The target is a tail terminator protein from Rhizobiaceae, and the sequence used here may be a single domain of it. The site is a surface of beta strands and nearby loops, where acidic side chains lie among aromatic and small residues.

Target sequence: MADPRELILARLAVVAATVEDIRKVKRNEFSQDETVLPLAVILDGDETADERDPVSRPPTAPRIMTMTPEIYLIVADKATTVGTKVNLMRSRFINAVANDAELAALTKDREGGRYEGAASGLSRGRSMIGEVGLSFSFRYVLRPGSI

Starting design, a 66-residue minibinder: MSMYLSEEEREEAYRELKELADQLVGPERERFRRRVERAYEENYKVRFKLAKALLRKEIRKLRRRQ

A model of the two together, with the target as the first chain:
């Protein structure tokens, strides 16, 4: 398979599975039921092309693409500690993405995944549920006609 | 406390985020419009919060260039 979008997303799932204490990784699925926690959910991001390409380029010319996947980390803990646990999982995930050489190799100029930001939430189930959504961006070269 | 917004909250969050996205221009505007649509479709509370945080960041960047 030579599709850089899919290669990056598949590798991101592998990286998620290496993060200490993540017990399950899902891709493009939300489960509201008795999910195994801590859980990482990866949502494929939109793919958009760099607008700086000359208009006269043939349709097979290489293009620099940006993809923005989202990762949701979901943990359960006591109300007094869930925030700390969510932030620990967040920092572990950010480090795992930043340090993964295979992810970097799939991107333009070995840039890897750029951390763009996060937002957190709490919800109540049988225990306190801490949630954090992370956004990364990945740039890569797409070669139409040779995917 | 739920992982999802009520119907009223969902519609209000959507309206707010669409207004924020409309302040952007070019490919960022379209990228964020799609992100807002997906947050609406999933109705996952944290997804709305993430979209809002990223939108506010982009709007600040745009205003510094003016």
């Amino acid at each position: 398979m030579a599709d850089p979008r899919e290669l990056i997303l598949a590798r991101l799932a592998v990286v998620a599975a290496t993060v200490e204490d993540i017990r399950k990784v899902k891709r493009n699925e939300f489960s509201q039921d008795e999910t195994v926690l801590p859980l990482a959910v990866i949502l494929d991001g939109d793919e958009t092309a760099d607008e700086r390409d000359p208009v006269s380029r043939p349709p097979t010319a290489p293009r620099i693409m940006t993809m923005t996947p989202e990762i949701y980390l979901i943990v359960a803990d006591k109300a007094t500690t869930v925030g700390t646990k969510v932030n620990l999982m967040r920092s572990r995930f950010i480090n795992a993405v930043a340090n993964d050489a295979e992810l970097a190799a799939l991107t333009k100029d070995r840039e890897g995944g750029r951390y763009e930001g996060a937002a957190s939430g709490l919800s109540r189930g049988r225990s306190m549920i801490g949630e954090v959504g992370l956004s990364f961006s990945f740039r890569y070269v797409l070669r139409p006609g040779s995917i | 406390m739920s992982m999802y917004l009520s119907e009223e909250e969902r519609e209000e969050a959507y309206r707010e985020l669409k207004e924020l996205a409309d302040q952007l221009v070019g490919p960022e505007r379209e990228r964020f419009r799609r992100r807002v649509e997906r947050a609406y479709e999933e109705n996952y509370k944290v997804r709305f919060k993430l979209a809002k945080a990223l939108l506010r960041k982009e709007i600040r960047k745009l205003r510094r260039r003016q």

All structures and outcomes here are computed, and it would take experiments to confirm them. The binder initially meets the target through its N-terminal loop, helices 2 and 3, and the loop between them. Each trial makes its changes to the baseline, the best binder so far, and is compared with it.

## Trial 1: positions 3 and 45

In the binder's N-terminal loop, M3 rests against target E131, while K45 in helix 3 only grazes target L122. What does M3H/K45I do?

Result: Predicted binding is weaker, so the starting design remains the baseline. H3 hydrogen-bonds to target S123 and E131, but I45 makes no lasting contact and binder R47 loses its packing against target L43. The new bonds apparently do not repay the losses.

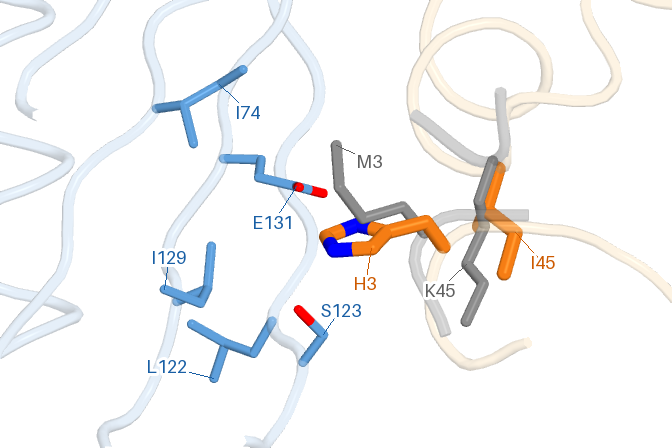
M3H/K45I near target L122, S123 and E131, with old side chains gray, new ones orange and target residues blue. Throughout, dashed lines are the polar contacts of just the one model drawn; some don't hold up in repeat predictions, and the text doesn't count them.

## Trial 2: positions 27 and 44

P27 in helix 2 touches target E51, and Y44 in the connecting loop lies against target F30, Y72 and E131. How does P27L/Y44N fare?

Result: It ranks about the same and is not kept. L27 has no stable contact, and N44 trades aromatic packing for a hydrogen bond to target E131. Binder M3 gains contact with target G121, L122 and S123, which may compensate.

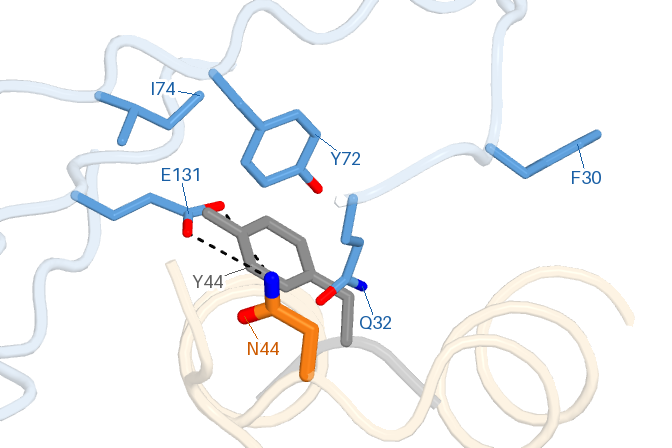
Y44N beside target F30, Y72 and E131.

## Trial 3: positions 31 and 47

R31 in helix 2 brushes target D46 and T68. R47 in helix 3 contacts target L43 and Y72 and forms a salt bridge with E70. What follows from R31K/R47Q?

Result: Predicted affinity is essentially unchanged, and the baseline stands. K31 stays peripheral, while Q47 keeps only the contact with target Y72. The lost bridge seems dispensable here, perhaps because binder R35 also pairs with target E70.

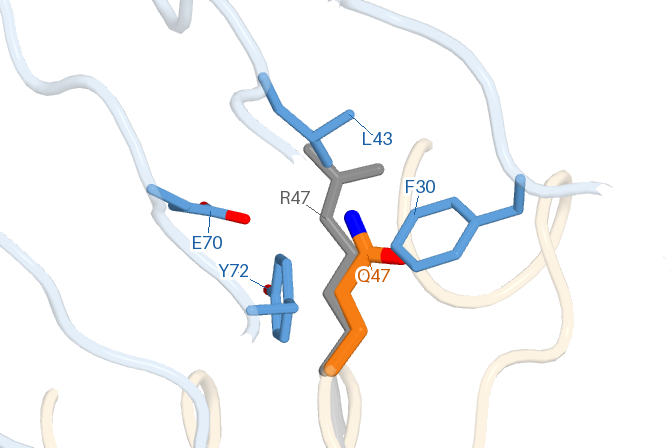
R47Q with target L43, E70 and Y72.

## Trial 4: positions 3 and 38

M3 sits against target E131, and R38 in helix 2 forms a salt bridge with target D46. What is the effect of M3R/R38K?

Result: Predicted affinity increases, and both changes enter the baseline. R3 keeps the packing and adds a salt bridge to target E131, which also gains a hydrogen bond from binder Y44. K38 preserves the bridge to target D46. The new charge pair is a plausible reason, though neither change is tested alone.

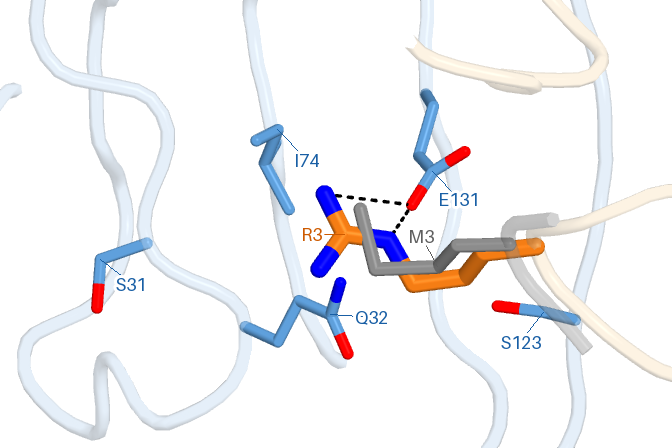
M3R among target S31, Q32 and E131.

## Trial 5: positions 31 and 49

R31 now hydrogen-bonds to target T48, and K49 in helix 3 to the backbone of target S120. Where does R31M/K49S rank?

Result: It is roughly level with the baseline and is set aside. M31 only skims target D46 and T68, as S49 does target A119. The lost bonds may matter little, or a new one from binder R35 to the target T68 backbone may offset them.

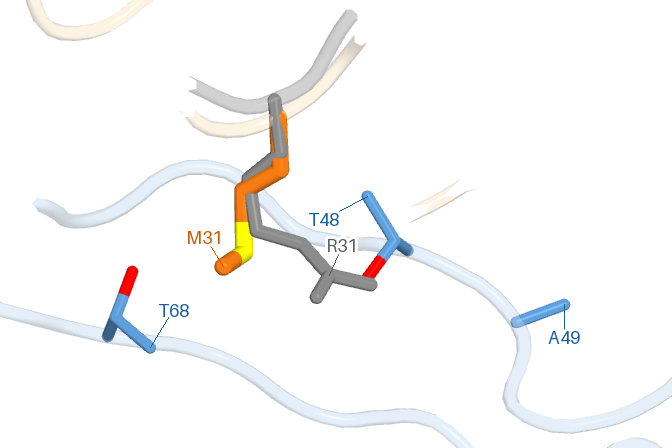
R31M near target T48, A49 and T68.

## Trial 6: positions 31 and 35

R31 bonds to target T48. One helical turn along, R35 hydrogen-bonds to target T68 and lies against E70 in a salt bridge. What happens with R31L/R35E?

Result: Predicted binding is far weaker, and both changes are dropped. The binder cannot be placed reliably, so there are no new contacts to read. Since position 31 has tolerated nonpolar methionine, the likelier cause is repulsion between binder E35 and target E70.

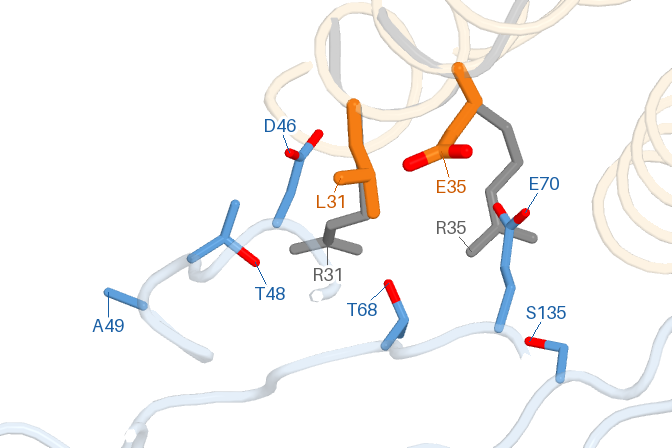
R31L/R35E laid onto the earlier design's pose, near target T48, T68 and E70.

## Trial 7: positions 44 and 54

Y44 contacts target F30, Y72 and E131, while L54 in helix 3 leans on target E116 and S135. How does Y44D/L54E compare?

Result: It ranks far lower, with no dependable binding arrangement, and the baseline holds. Each change would bring a negative charge close to a target glutamate and remove hydrophobic surface, so either could contribute.

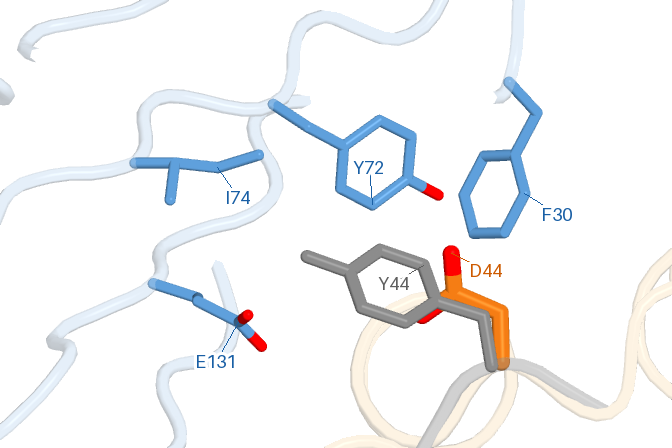
Y44D superimposed on the earlier design's pose, with target F30, Y72 and E131.

## Trial 8: positions 4 and 44

Y4 in the N-terminal loop now just reaches target Q32, and Y44 lies on target F30 and Y72 while hydrogen-bonding to E131. What comes of Y4F/Y44D?

Result: Predicted affinity decreases, and the pair is discarded. F4 settles against target Q32, but D44 retains packing only with target F30 and sits near the like-charged E131. Binder K38 also loses its bridge to target D46. The aspartate's charge is a likely culprit, given that neutral asparagine is tolerated in trial 2.

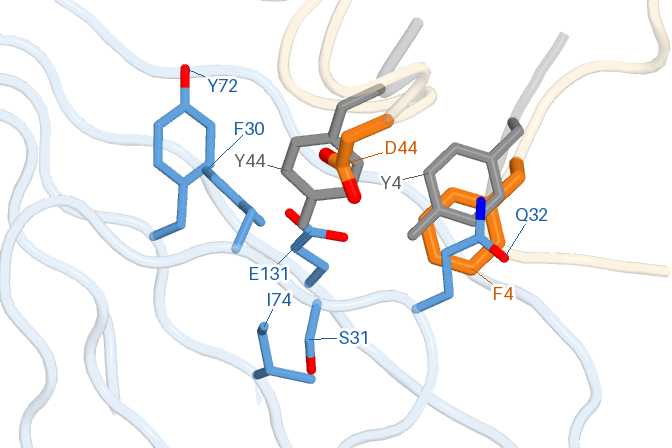
Y4F/Y44D with target F30, Q32, Y72 and E131.

## Trial 9: positions 3 and 47

R3 pairs with target E131, and R47 pairs with target E70 while touching Y72. What does R3M/R47Y bring?

Result: The variant ranks lower and is not adopted. M3 still contacts target E131, and Y47 lies against target L43 and Y72, but both salt bridges are gone. Packing alone seems a poor substitute on this acidic surface.

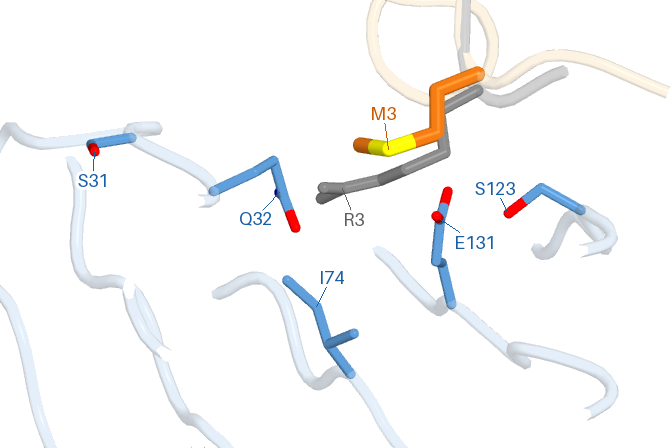
R3M near target S31, S123 and E131.

## Trial 10: positions 31 and 51

R31 hydrogen-bonds to target T48, whereas A51 in helix 3 has no consistent partner on the target. How does R31H/A51L turn out?

Result: Predicted binding is stronger, making this the new baseline. H31 rests on target T68, and L51 lightly touches target E70. The histidine ring may fit better, or leucine may steady the binder's helices, but these modest contacts do not settle the cause.

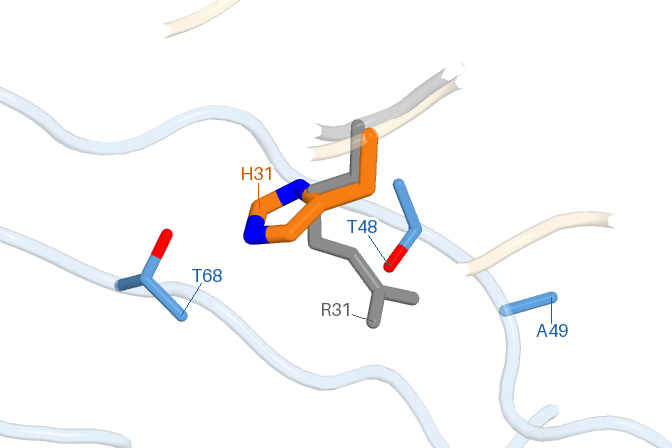
R31H beside target T48, A49 and T68.

## Trial 11: positions 44 and 50

Y44 meets target F30, Y72 and E131, and L50 in helix 3 nestles among target E70, A118, G133 and S135. What is predicted for Y44N/L50T?

Result: Predicted affinity decreases sharply, no trustworthy pose emerges, and the baseline is retained. Y44N is tolerated in trial 2, albeit in an earlier design, so suspicion falls on L50T. Short, polar threonine probably cannot fill the space above the target's small residues.

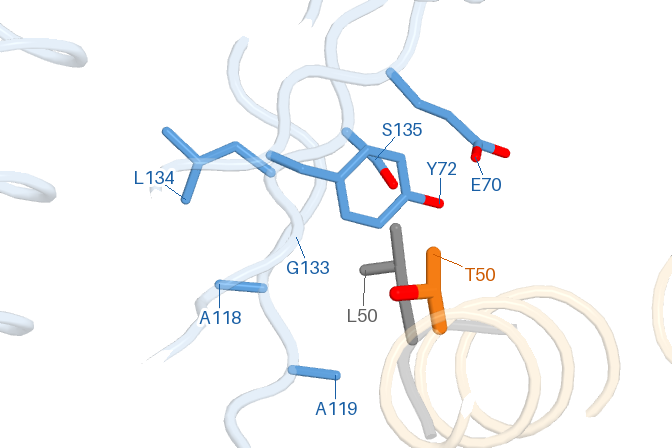
L50T with target E70, A118, G133 and S135.

## Trial 12: positions 3 and 31

R3 forms its salt bridge with target E131, and H31 sits on target T68. What happens when R3M/H31R restores the starting residues?

Result: Predicted binding is weaker, so R3 and H31 stay. R31 hydrogen-bonds to target T48, touches T66 and bridges to D50, while M3 contacts target E131 without a charge pair. As in trial 9, losing that pair may be costly, despite the extra contacts elsewhere.

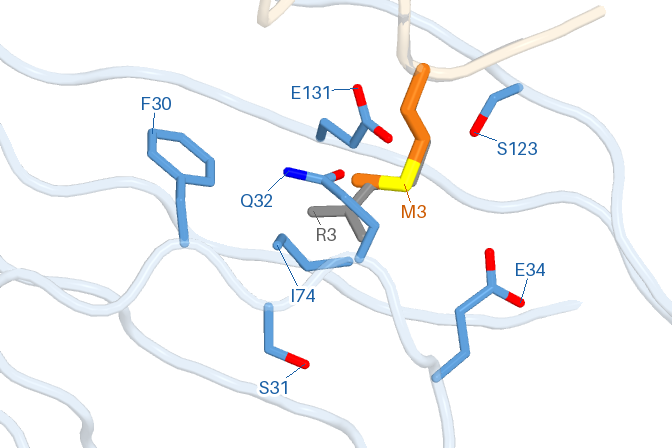
R3M among target S31, Q32, E34 and E131.

## Trial 13: positions 1 and 57

The N-terminal M1 shares a backbone-to-backbone hydrogen bond with target R124. K57 in helix 3 engages both the backbone and the charge of target E116. Does M1Y/K57E alter predicted binding?

Result: There is little difference, and the baseline is unchanged. Y1 keeps the backbone bond and spreads over target L122, S123, R124 and M128. E57 loses hold of the target, and binder K61 comes near the like-charged target R114. Gains and losses may cancel.

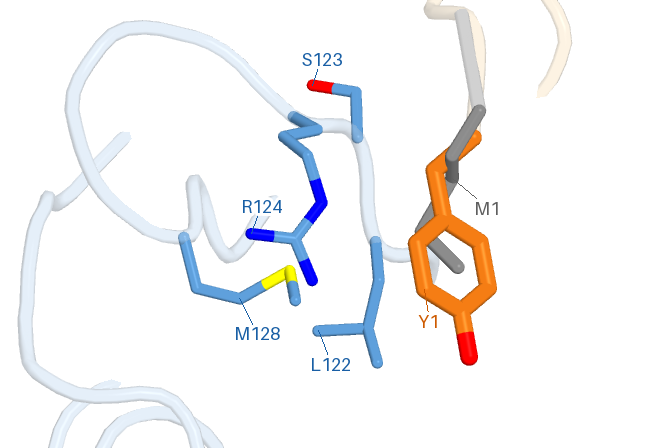
M1Y alongside target L122, S123, R124 and M128.

## Trial 14: positions 42 and 50

E42 in helix 2 makes glancing contact with target F30, and L50 sits over target E70, A118, G133 and S135. How does E42F/L50W perform?

Result: This variant ranks much lower and is dropped, its position on the target uncertain. Tryptophan may be too bulky for the space leucine occupies, although a contribution from F42 cannot be excluded.

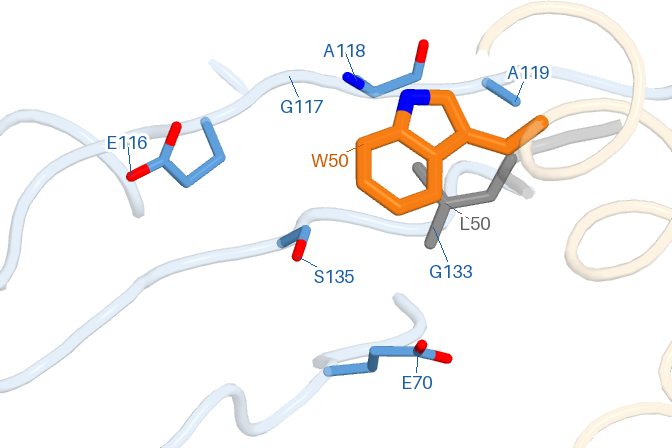
L50W near target E70, A118, G133 and S135.

## Trial 15: positions 1 and 4

M1 bonds to the backbone of target R124, and Y4 grazes target S31 and Q32. What does M1Y/Y4L yield?

Result: Predicted affinity decreases, and neither change is kept. Y1 contacts target S123, R124 and I129 but lacks the backbone bond this time, and L4 scarcely reaches target Q32. The missing bond may outweigh a new one between binder R3 and the target S31 backbone.

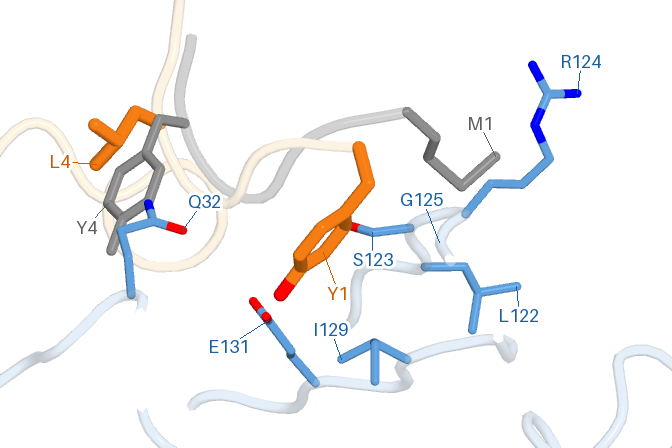
M1Y/Y4L with target Q32, S123, R124 and I129.

## Trial 16: positions 3 and 31

R3 lies along target E131 in a salt bridge, and H31 contacts target T68. Where does R3K/H31T land?

Result: It ranks lower, leaving the baseline in place. Both new residues make only faint contact, and binder V46 loses its packing against target E131. K3 forms no salt bridge, suggesting that arginine's reach and shape matter beyond its charge, though T31 may share the blame.

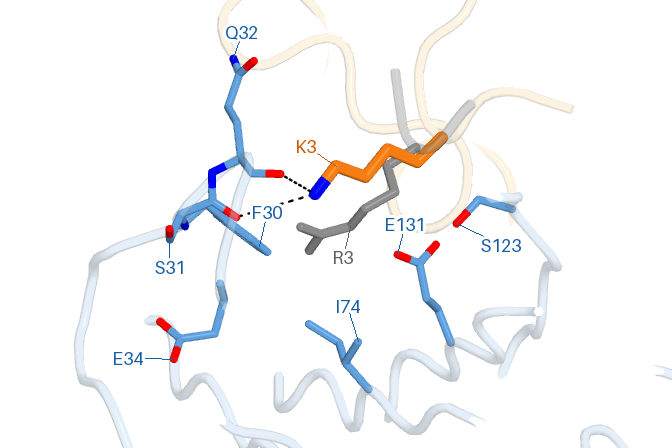
R3K beside target S31, Q32, S123 and E131.

## Trial 17: positions 4 and 42

Y4 brushes target S31 and Q32, and E42 is marginally in touch with target F30. What is the effect of Y4F/E42S?

Result: Predicted binding is stronger, and both changes are carried forward. F4 rests on target Q32, S42 has no persistent contact, and binder R3 gains a hydrogen bond to the target S31 backbone. Removing the tyrosine hydroxyl may let the loop settle, and shedding a negative charge may suit the acidic site; the two effects are not separated.

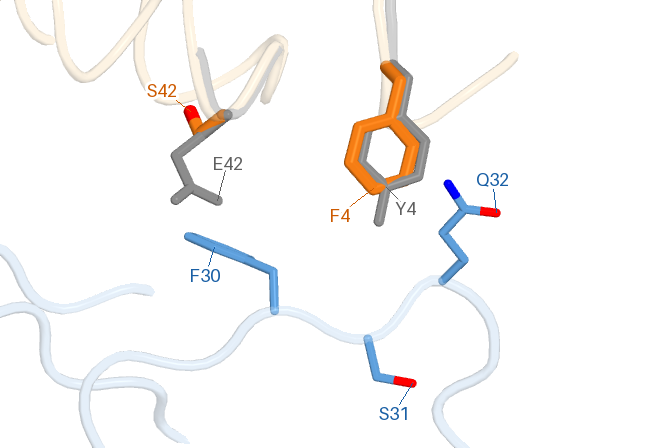
Y4F/E42S near target F30, S31 and Q32.

## What does this target want from a binder?

The best design overall comes from trial 17. It carries M3R/Y4F/R31H/R38K/E42S/A51L, ranks far higher than the start and has a confidently predicted interface.

Final sequence: MSRFLSEEEREEAYRELKELADQLVGPEREHFRRRVEKAYESNYKVRFKLLKALLRKEIRKLRRRQ

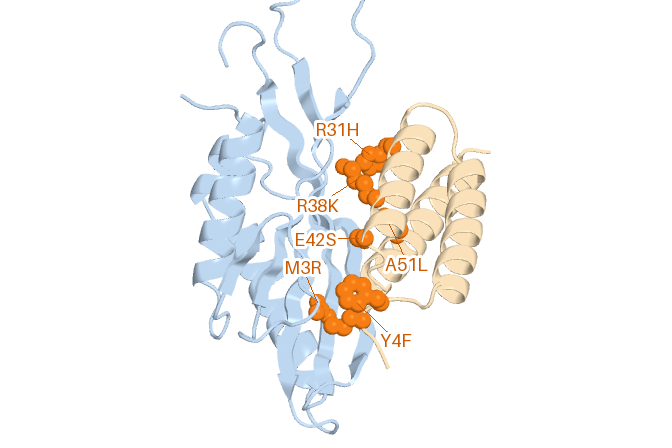
The whole final complex, with the target pale blue, the binder pale orange and side chains that differ from the start as orange spheres.

The predictions favor positive side chains facing the target's acids. Binder R3 pairs with target E131, binder R34 and K38 with target D46, binder R35 and R47 with target E70, and binder K57 with target E116. Arginine looks most valuable at positions 3 and 35, while the bridges from 47 and 57 each disappear in a variant that ranks about level. Because changes always come in pairs, these assignments are inferences.

Among the charges, the predictions favor well-fitted hydrophobic packing: leucine at binder position 50 over target A118 and G133, binder L54 against target E116 and S135, and binder Y44 and V46 against target Y72. At the edges, the best design places F4 on target Q32 and H31 on target T68, and keeps the backbone bond from M1 to target R124.

The predictions argue against acidic residues at binder positions 35 and 44, and possibly 54, all of which face target glutamates. They also disfavor a small polar or very bulky residue at 50, and methionine or lysine in place of R3.